# Fitting a nanobody to a DUF4296 protein

A single histidine sits among the aromatic, aliphatic and charged side chains of this mostly helical site. The target is a DUF4296 domain-containing protein from Cytophagales, and the binder is a nanobody.

Target: MFRNHFQSRWWSLLVSGWLMAACTAPEDERPDKLVPTDQMADILTEVHLAEARVSRMALTSIDSSNIVYKRLENQIIKKYQLDTAVYRKSYIFYSSHPREMETIYQQVTKNLQNIISGKTPKKT

Starting nanobody: QVQLQESGGGLVQAGGSLRLSCVASGRSILFASMVWFRQAPGKERKFVAAILYTVTKYAESVKGRFTISRDNAKNTVHLQMNSLKPEDTAVYYCHSAEPPGGERYWGKGTQVTVSS

Backbone model:
């Protein structure tokens, strides 16, 4: 009976480590069709304006507001001639890359502030 | 997948203050549209305040009295409610939405009661 048999158990732990490495699949790596940050900021500006419009509606049903929001979002994506999948994958990529996403949202913030200023009669 | 938990509600006299908190788990709320709604008895749920990154919006009825803010380190949104009125009596709900697809998440709500 050899006490060195216990070393074979350590190979089972290494196999577990292999599974951990396989779970780091590069789904959130830079996709081939990535919406550029400038365009993403423009899209997200319009999407958040649509969200604001929906939240100002009298809400009789949460489901009704979701339907309206999804229609507005789809119209915006079509306006930019994008595939919905390309838009969704780009958003997921930026969500896992906070430096790029902050650059996008700095521009979104600037865009929204400009629109708010332009809507007031006092911008002259 | 995202869970929202409100706290900080209670009974307060008119003119008083309360601070509501909404702790999010499951996802960072830094880039999420975080919204407070309220529902008075027998009324529809109504918009109160929203925060998106650094931009805030308020219902006209609460401007100057309520302040929404986000604590990124605690993944928490706050609603500071000052100069409370009996008309502010409602269940306050935290709401999260994020593009794309606009999946919406709701807290269970916290009761705010403002007595005369």
């Amino acid at each position: 009976m050899f006490r060195n048999h216990f070393q074979s158990r350590w190979w089972s732990l290494l196999v577990s480590g292999w599974l951990m490495a396989a779970c780091t699949a590069p789904e959130d790596e830079r996709p081939d069709k990535l919406v550029p940050t400038d365009q993403m900021a423009d899209i997200l500006t319009e999407v958040h304006l649509a969200e604001a419009r929906v939240s100002r509606m009298a809400l009789t049903s949460i489901d009704s507001s979701n339907i309206v929001y999804k229609r507005l979002e789809n119209q915006i994506i079509k306006k930019y001639q994008l595939d919905t999948a390309v838009y969704r994958k780009s958003y997921i990529f930026y969500s896992s890359h906070p430096r790029e996403m902050e650059t996008i949202y700095q521009q979104v913030t600037k865009n929204l502030q400009n629109i708010i200023s332009g809507k007031t009669p006092k911008k002259t | 997948q995202v869970q929202l938990q409100e706290s900080g509600g209670g009974l307060v006299q008119a003119g008083g203050s309360l601070r509501l908190s909404c702790v999010a788990s499951g996802r960072s709320i830094l880039f999420a549209s975080m919204v407070w709604f309220r529902q008075a008895p027998g009324k529809e749920r109504k918009f109160v305040a929203a925060i998106l990154y650094t931009v805030t919006k308020y219902a006209e009825s609460v401007k100057g009295r309520f302040t929404i803010s986000r604590d990124n380190a605690k993944n928490t949104v706050h609603l500071q409610m000052n100069s409370l009125k009996p008309e502010d009596t409602a269940v306050y709900y935290c709401h999260s939405a994020e593009p794309p697809g606009g999946e919406r998440y709701w807290g269970k709500g916290t009761q705010v009661t403002v007595s005369s």

Every structure and binding effect here, however plausible, is computed rather than measured. Numbering is sequential along each chain, not by an antibody scheme. Mutations are always in the binder, and each variant is compared with the current lead, initially the starting nanobody.

## Variant 1

Does Val55His + Pro100Asp + Gly102Tyr bind worse than the current lead?

Prediction: Yes, much worse. In CDR3, Pro100 rests against target Tyr87, Arg88 and Tyr91, whereas Asp keeps only Tyr91. Tyr102 reaches target Lys70, and CDR2's His55 moves from target Thr109 to Leu112 and Ile116. Lost packing may contribute, but no mutation is isolated.

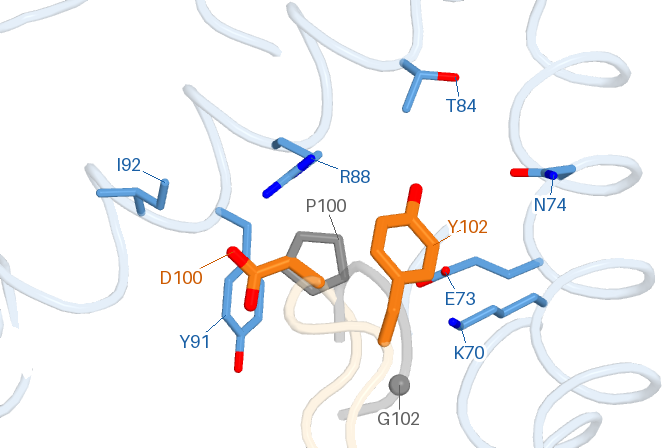
Pro100Asp and Gly102Tyr near target Lys70, Arg88 and Tyr91, with old side chains gray, new ones orange and target residues blue. Dashes in these pictures mark polar contacts in a single prediction; the text goes by what most predictions agree on, which may be fewer bonds.

## Variant 2

Would Lys57Asp + Glu98Leu help or hurt the interaction?

Prediction: Help, and this becomes the lead. In CDR2, Lys57 faces the like charge of target Arg56, while Asp forms a salt bridge with it. In CDR3, Leu98 gives up glutamate's hydrogen bond to target Tyr91 and finds no steady partner. The charge reversal is the likelier cause, though untested alone.

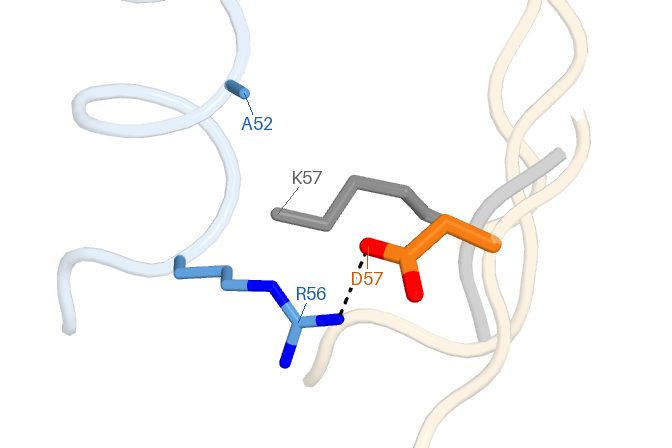
Lys57Asp beside target Ala52 and Arg56.

## Variant 3

Should we expect Tyr53Ser + Asp57Tyr + Pro100Met to leave binding intact, or change it?

Prediction: Change it, greatly for the worse. Tyr57 trades the salt bridge for contact with target Ile116, a plausible cost. CDR2's Ser53 still touches target Tyr105 and hydrogen-bonds to Thr109, while Met100 exchanges target Tyr87 for Ile92.

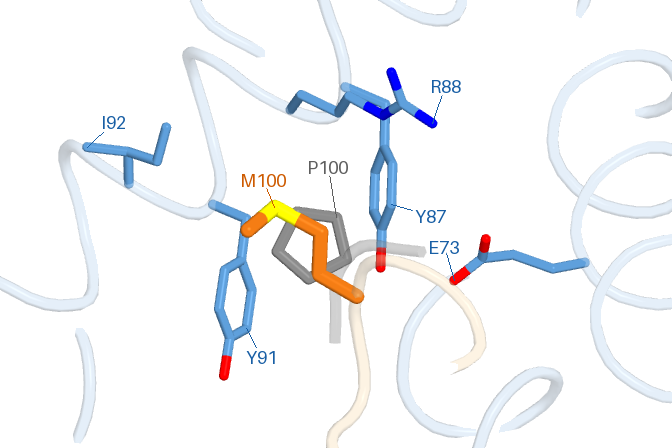
Pro100Met among target Tyr87, Arg88, Tyr91 and Ile92.

## Variant 4

After Phe31Arg, does binding go down?

Prediction: Yes, it goes down. Either side chain at this CDR1 position touches target Met101 and Tyr105, but charged arginine probably suits that hydrophobic surface less well. Farther away, binder Arg104 loses its salt bridge to target Glu51.

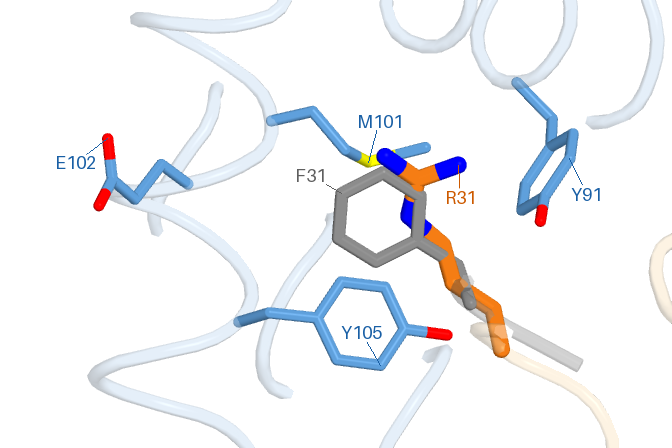
Phe31Arg beside target Met101 and Tyr105.

## Variant 5

Does Pro100Trp reduce affinity?

Prediction: No, it raises it, giving a new lead. Tryptophan keeps proline's partners, target Tyr87, Arg88 and Tyr91, and may cover them more fully with its broad ring. The backbone of binder Pro99 also gains a hydrogen bond to target Tyr87.

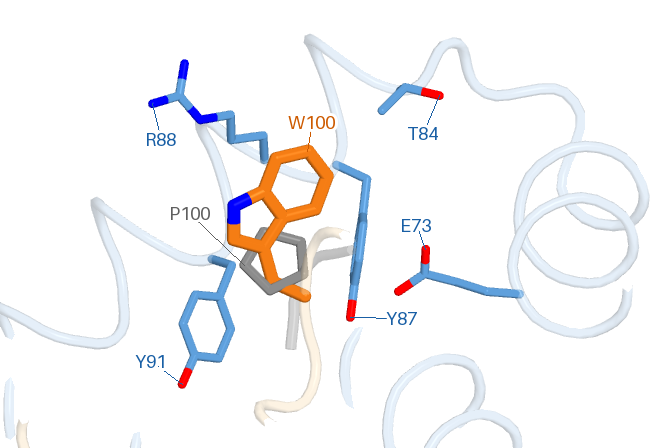
Pro100Trp against target Tyr87, Arg88 and Tyr91.

## Variant 6

Is Tyr53Arg a worse binder than the current lead?

Prediction: No, it is about equivalent, so the lead stands. Arginine keeps contact with target Tyr105 and adds a salt bridge to Glu102. Losses elsewhere may offset this, including the backbone hydrogen bond from binder Gly101 to target Glu73.

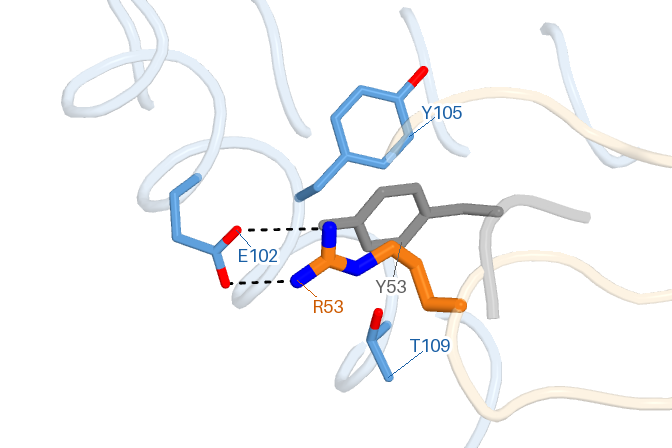
Tyr53Arg near target Glu102 and Tyr105.

## Variant 7

Would Phe31Met + Tyr53Ile + Trp100Asp help or hurt?

Prediction: Hurt. Met31 and Ile53 both gain partners, including target His48. Asp100, however, replaces tryptophan's broad packing with a touch on target Tyr91 and a backbone hydrogen bond to Arg88. The added contacts apparently cannot make up for three lost aromatic side chains.

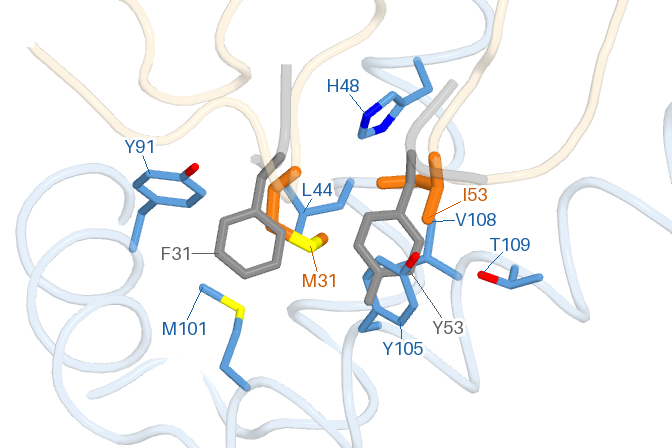
Phe31Met and Tyr53Ile near target His48, Met101 and Tyr105.

## Variant 8

Will Phe31Met + Arg104Asn preserve binding or alter it?

Prediction: Alter it, much for the worse. In CDR3, Arg104 bridges to target Glu51, hydrogen-bonds to Ser65 and Asn66, and leans on Tyr69. The shorter, neutral asparagine retains only Asn66. Met31 also loses target Met101, so either mutation could be responsible.

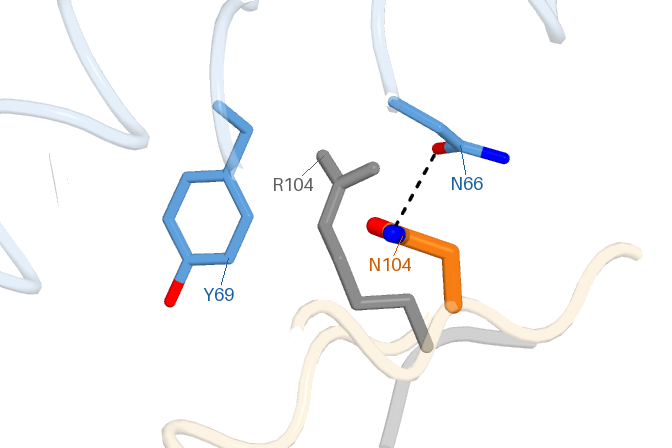
Arg104Asn near target Asn66 and Tyr69, with the old binder laid onto the new pose.

## Variant 9

With Leu52Met + Val55His + Pro99Val, does binding drop?

Prediction: Yes, it drops. CDR2's Met52 leaves target Ala52 and Leu112 for His48, Tyr105 and Val108, and His55 loses target Thr109 and Gln113. Val99 touches more of the target but loses the backbone hydrogen bond to Tyr87. Proline's rigidity may help shape CDR3, though the contacts identify no single cause.

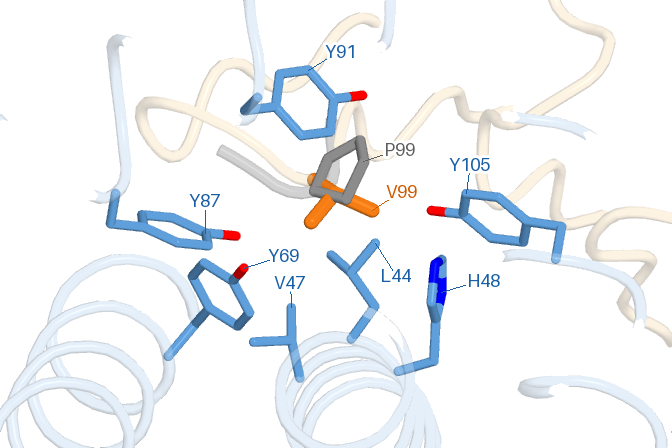
Pro99Val among target Leu44, Val47, His48 and Tyr91.

## Variant 10

Does Val35Ala + Trp100Glu + Arg104Leu lower affinity?

Prediction: No, it stays about level, and the lead is kept. CDR1's Val35 has little contact to lose, and Glu100 retains all three of tryptophan's partners. Leu104 forfeits the salt bridge but lies against target Ser65 and Tyr69. New hydrogen bonds, from binder Ser33 to target Glu51 and binder His95 to target Ser55, may compensate.

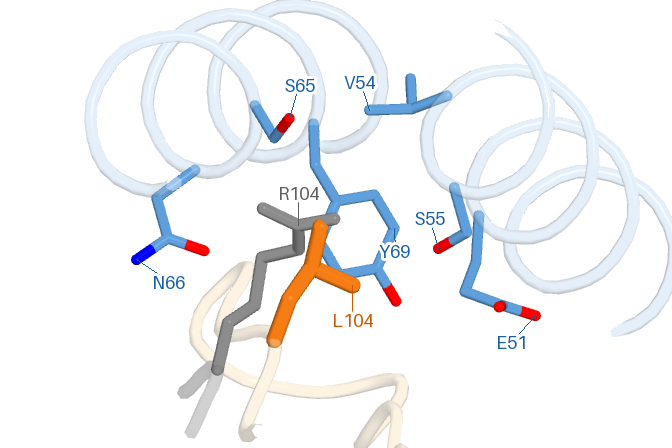
Arg104Leu near target Glu51, Ser65, Asn66 and Tyr69.

## Variant 11

Is Ser33Arg + Ala97Phe + Trp100Pro worse at binding than the current lead?

Prediction: No, it is better, and takes the lead. In CDR1, Arg33 gives up serine's hydrogen bond to target His48 but makes a salt bridge with Glu51 and a hydrogen bond to Ser55. In CDR3, Ala97 touches only target Glu51, whereas Phe also reaches His48 and Tyr69. Pro100 keeps tryptophan's partners. Since tryptophan outperforms proline in variant 5, the gain probably comes from Arg33, Phe97 or both.

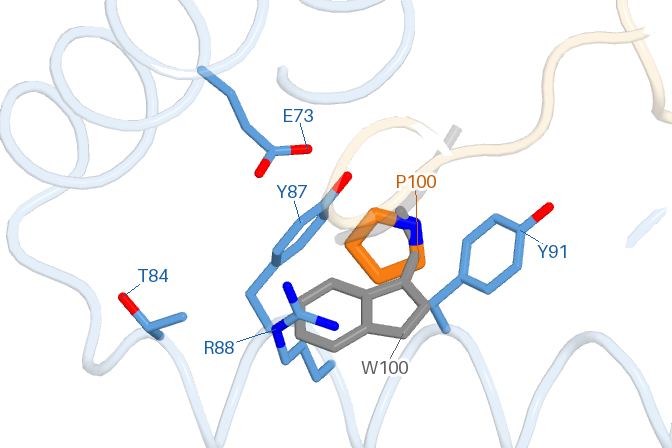
Trp100Pro against target Tyr87, Arg88 and Tyr91.

## Variant 12

Would Phe97Ala + Gly102Tyr strengthen or weaken the interaction?

Prediction: Weaken it greatly. Ala97 loses target His48 and Tyr69, and binder Arg33 loses its salt bridge. Tyr102 reaches target Lys70, as in variant 1. The missing ring may be costly, and the loop may also need glycine's flexibility.

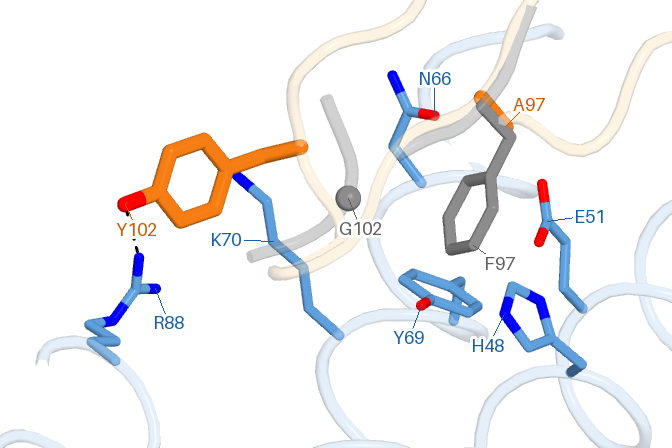
Gly102Tyr and Phe97Ala near target His48, Glu51, Tyr69 and Lys70.

## Variant 13

Should Phe31Tyr + Tyr53Pro + Asp57Lys leave binding intact, or change it?

Prediction: Change it, sharply for the worse. Lys57 again puts a positive charge beside target Arg56. Tyr53 hydrogen-bonds to target Glu102 and touches Tyr105, Gln106 and Thr109, but proline keeps only Tyr105. Tyr31 loses target Glu102 too. Repulsion and lost contact plausibly add up.

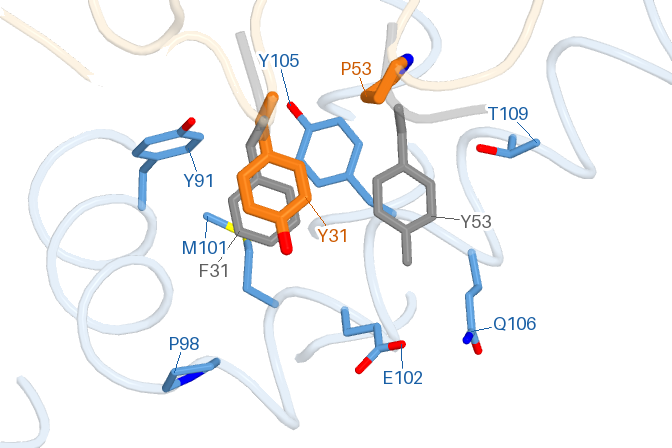
Phe31Tyr and Tyr53Pro near target Met101, Glu102 and Tyr105.

## Variant 14

After Arg33Leu + Phe97Leu + Arg104His, does binding fall?

Prediction: Yes, steeply. Both salt bridges to target Glu51 vanish, which likely leaves its charge poorly compensated. Leu33 also loses the hydrogen bond to target Ser55, Leu97 misses target His48, and His104 settles against target Ser65 and Asn66.

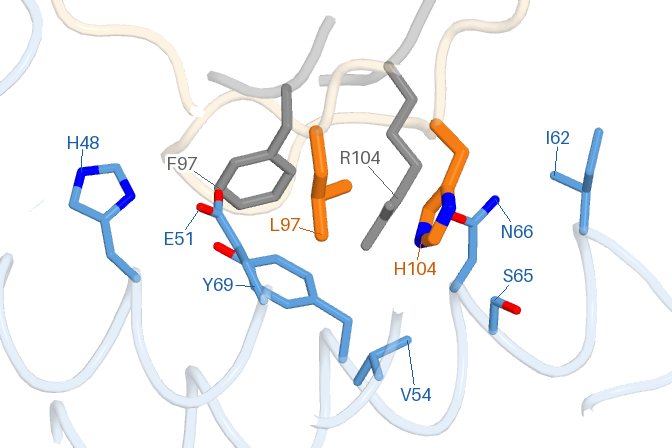
Arg104His and Phe97Leu near target His48, Glu51, Asn66 and Tyr69.

## Variant 15

Does Pro100Val reduce affinity?

Prediction: No, it leaves it about as is, and the lead stands. Valine holds target Arg88 and Tyr91 but not Tyr87, which instead hydrogen-bonds to the backbone of binder Pro99. Another compact nonpolar side chain seems adequate here.

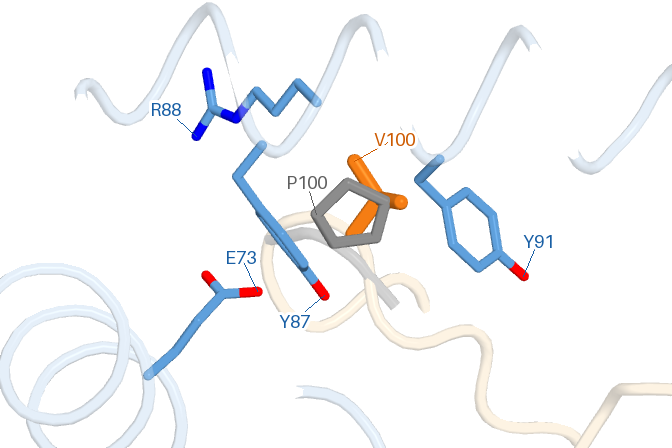
Pro100Val beside target Tyr87, Arg88 and Tyr91.

## Variant 16

Does Phe31Ser + Tyr53Phe + Pro100Tyr bind worse than the current lead?

Prediction: Yes, far worse. Ser31 and Phe53 each keep only target Tyr105, and phenylalanine lacks the hydroxyl to hydrogen-bond with target Glu102. Tyr100 exchanges target Tyr87 for Ile92. Thinner coverage of the target's Tyr105 helix is a likely cause.

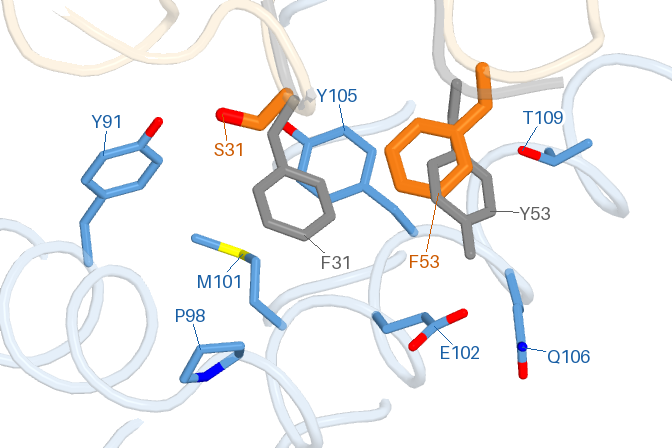
Tyr53Phe and Phe31Ser near target Met101, Glu102 and Tyr105.

## Variant 17

Would Phe31Met + Pro100Asp help or hurt?

Prediction: Hurt. Met31 keeps target Met101 and Tyr105 but loses Glu102, as does binder Tyr53. Asp100 again lies against target Tyr91 alone. Two new backbone hydrogen bonds from CDR3 apparently fail to repay the lost packing.

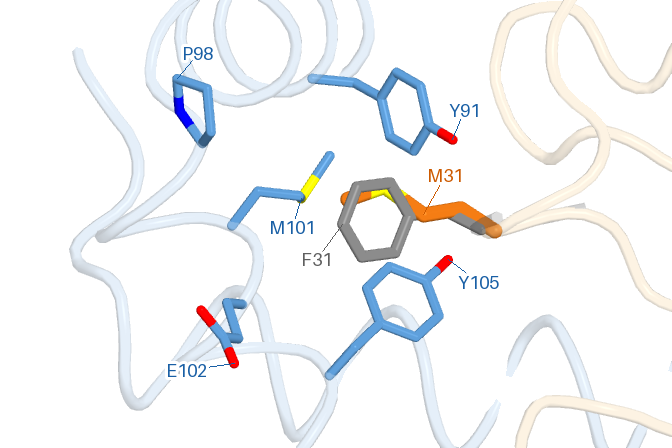
Phe31Met near target Met101, Glu102 and Tyr105.

## The best design

Variant 11 is best overall, carrying Ser33Arg + Lys57Asp + Ala97Phe + Glu98Leu relative to the start. It is predicted to bind far better than the starting nanobody, with a confidently modelled interface.

Final nanobody: QVQLQESGGGLVQAGGSLRLSCVASGRSILFARMVWFRQAPGKERKFVAAILYTVTDYAESVKGRFTISRDNAKNTVHLQMNSLKPEDTAVYYCHSFLPPGGERYWGKGTQVTVSS

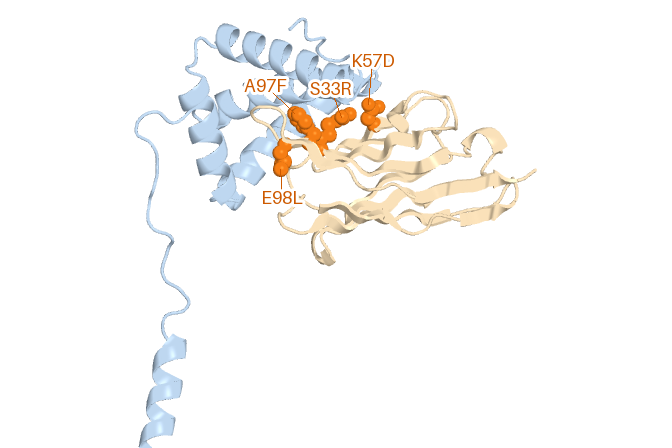
The final complex, target pale blue and binder pale orange, with side chains that differ from the start as orange spheres.

## What this target wants

The predictions favor complementary charges: binder Asp57 opposite target Arg56, and binder Arg33 and Arg104 around target Glu51. They also favor aromatic rings, with binder Phe97 against target His48 and Tyr69, and binder Phe31 and Tyr53 along the helix bearing target Met101, Glu102 and Tyr105. Most of these preferences are inferred from combined mutations, and arginine at 53 and leucine at 104 each appear in a variant that matches an earlier lead.

In CDR3, the predictions favor keeping Pro99 against target Leu44, Val47, His48 and Tyr91. Position 100 is more tolerant: proline and valine serve about equally, and tryptophan improves on proline in an earlier lead.

Avoid lysine at binder position 57, replacing Phe31, and removing both arginines near target Glu51. Treat Asp100, His55 and Tyr102 with caution, since each appears only in variants predicted to bind worse, though never alone.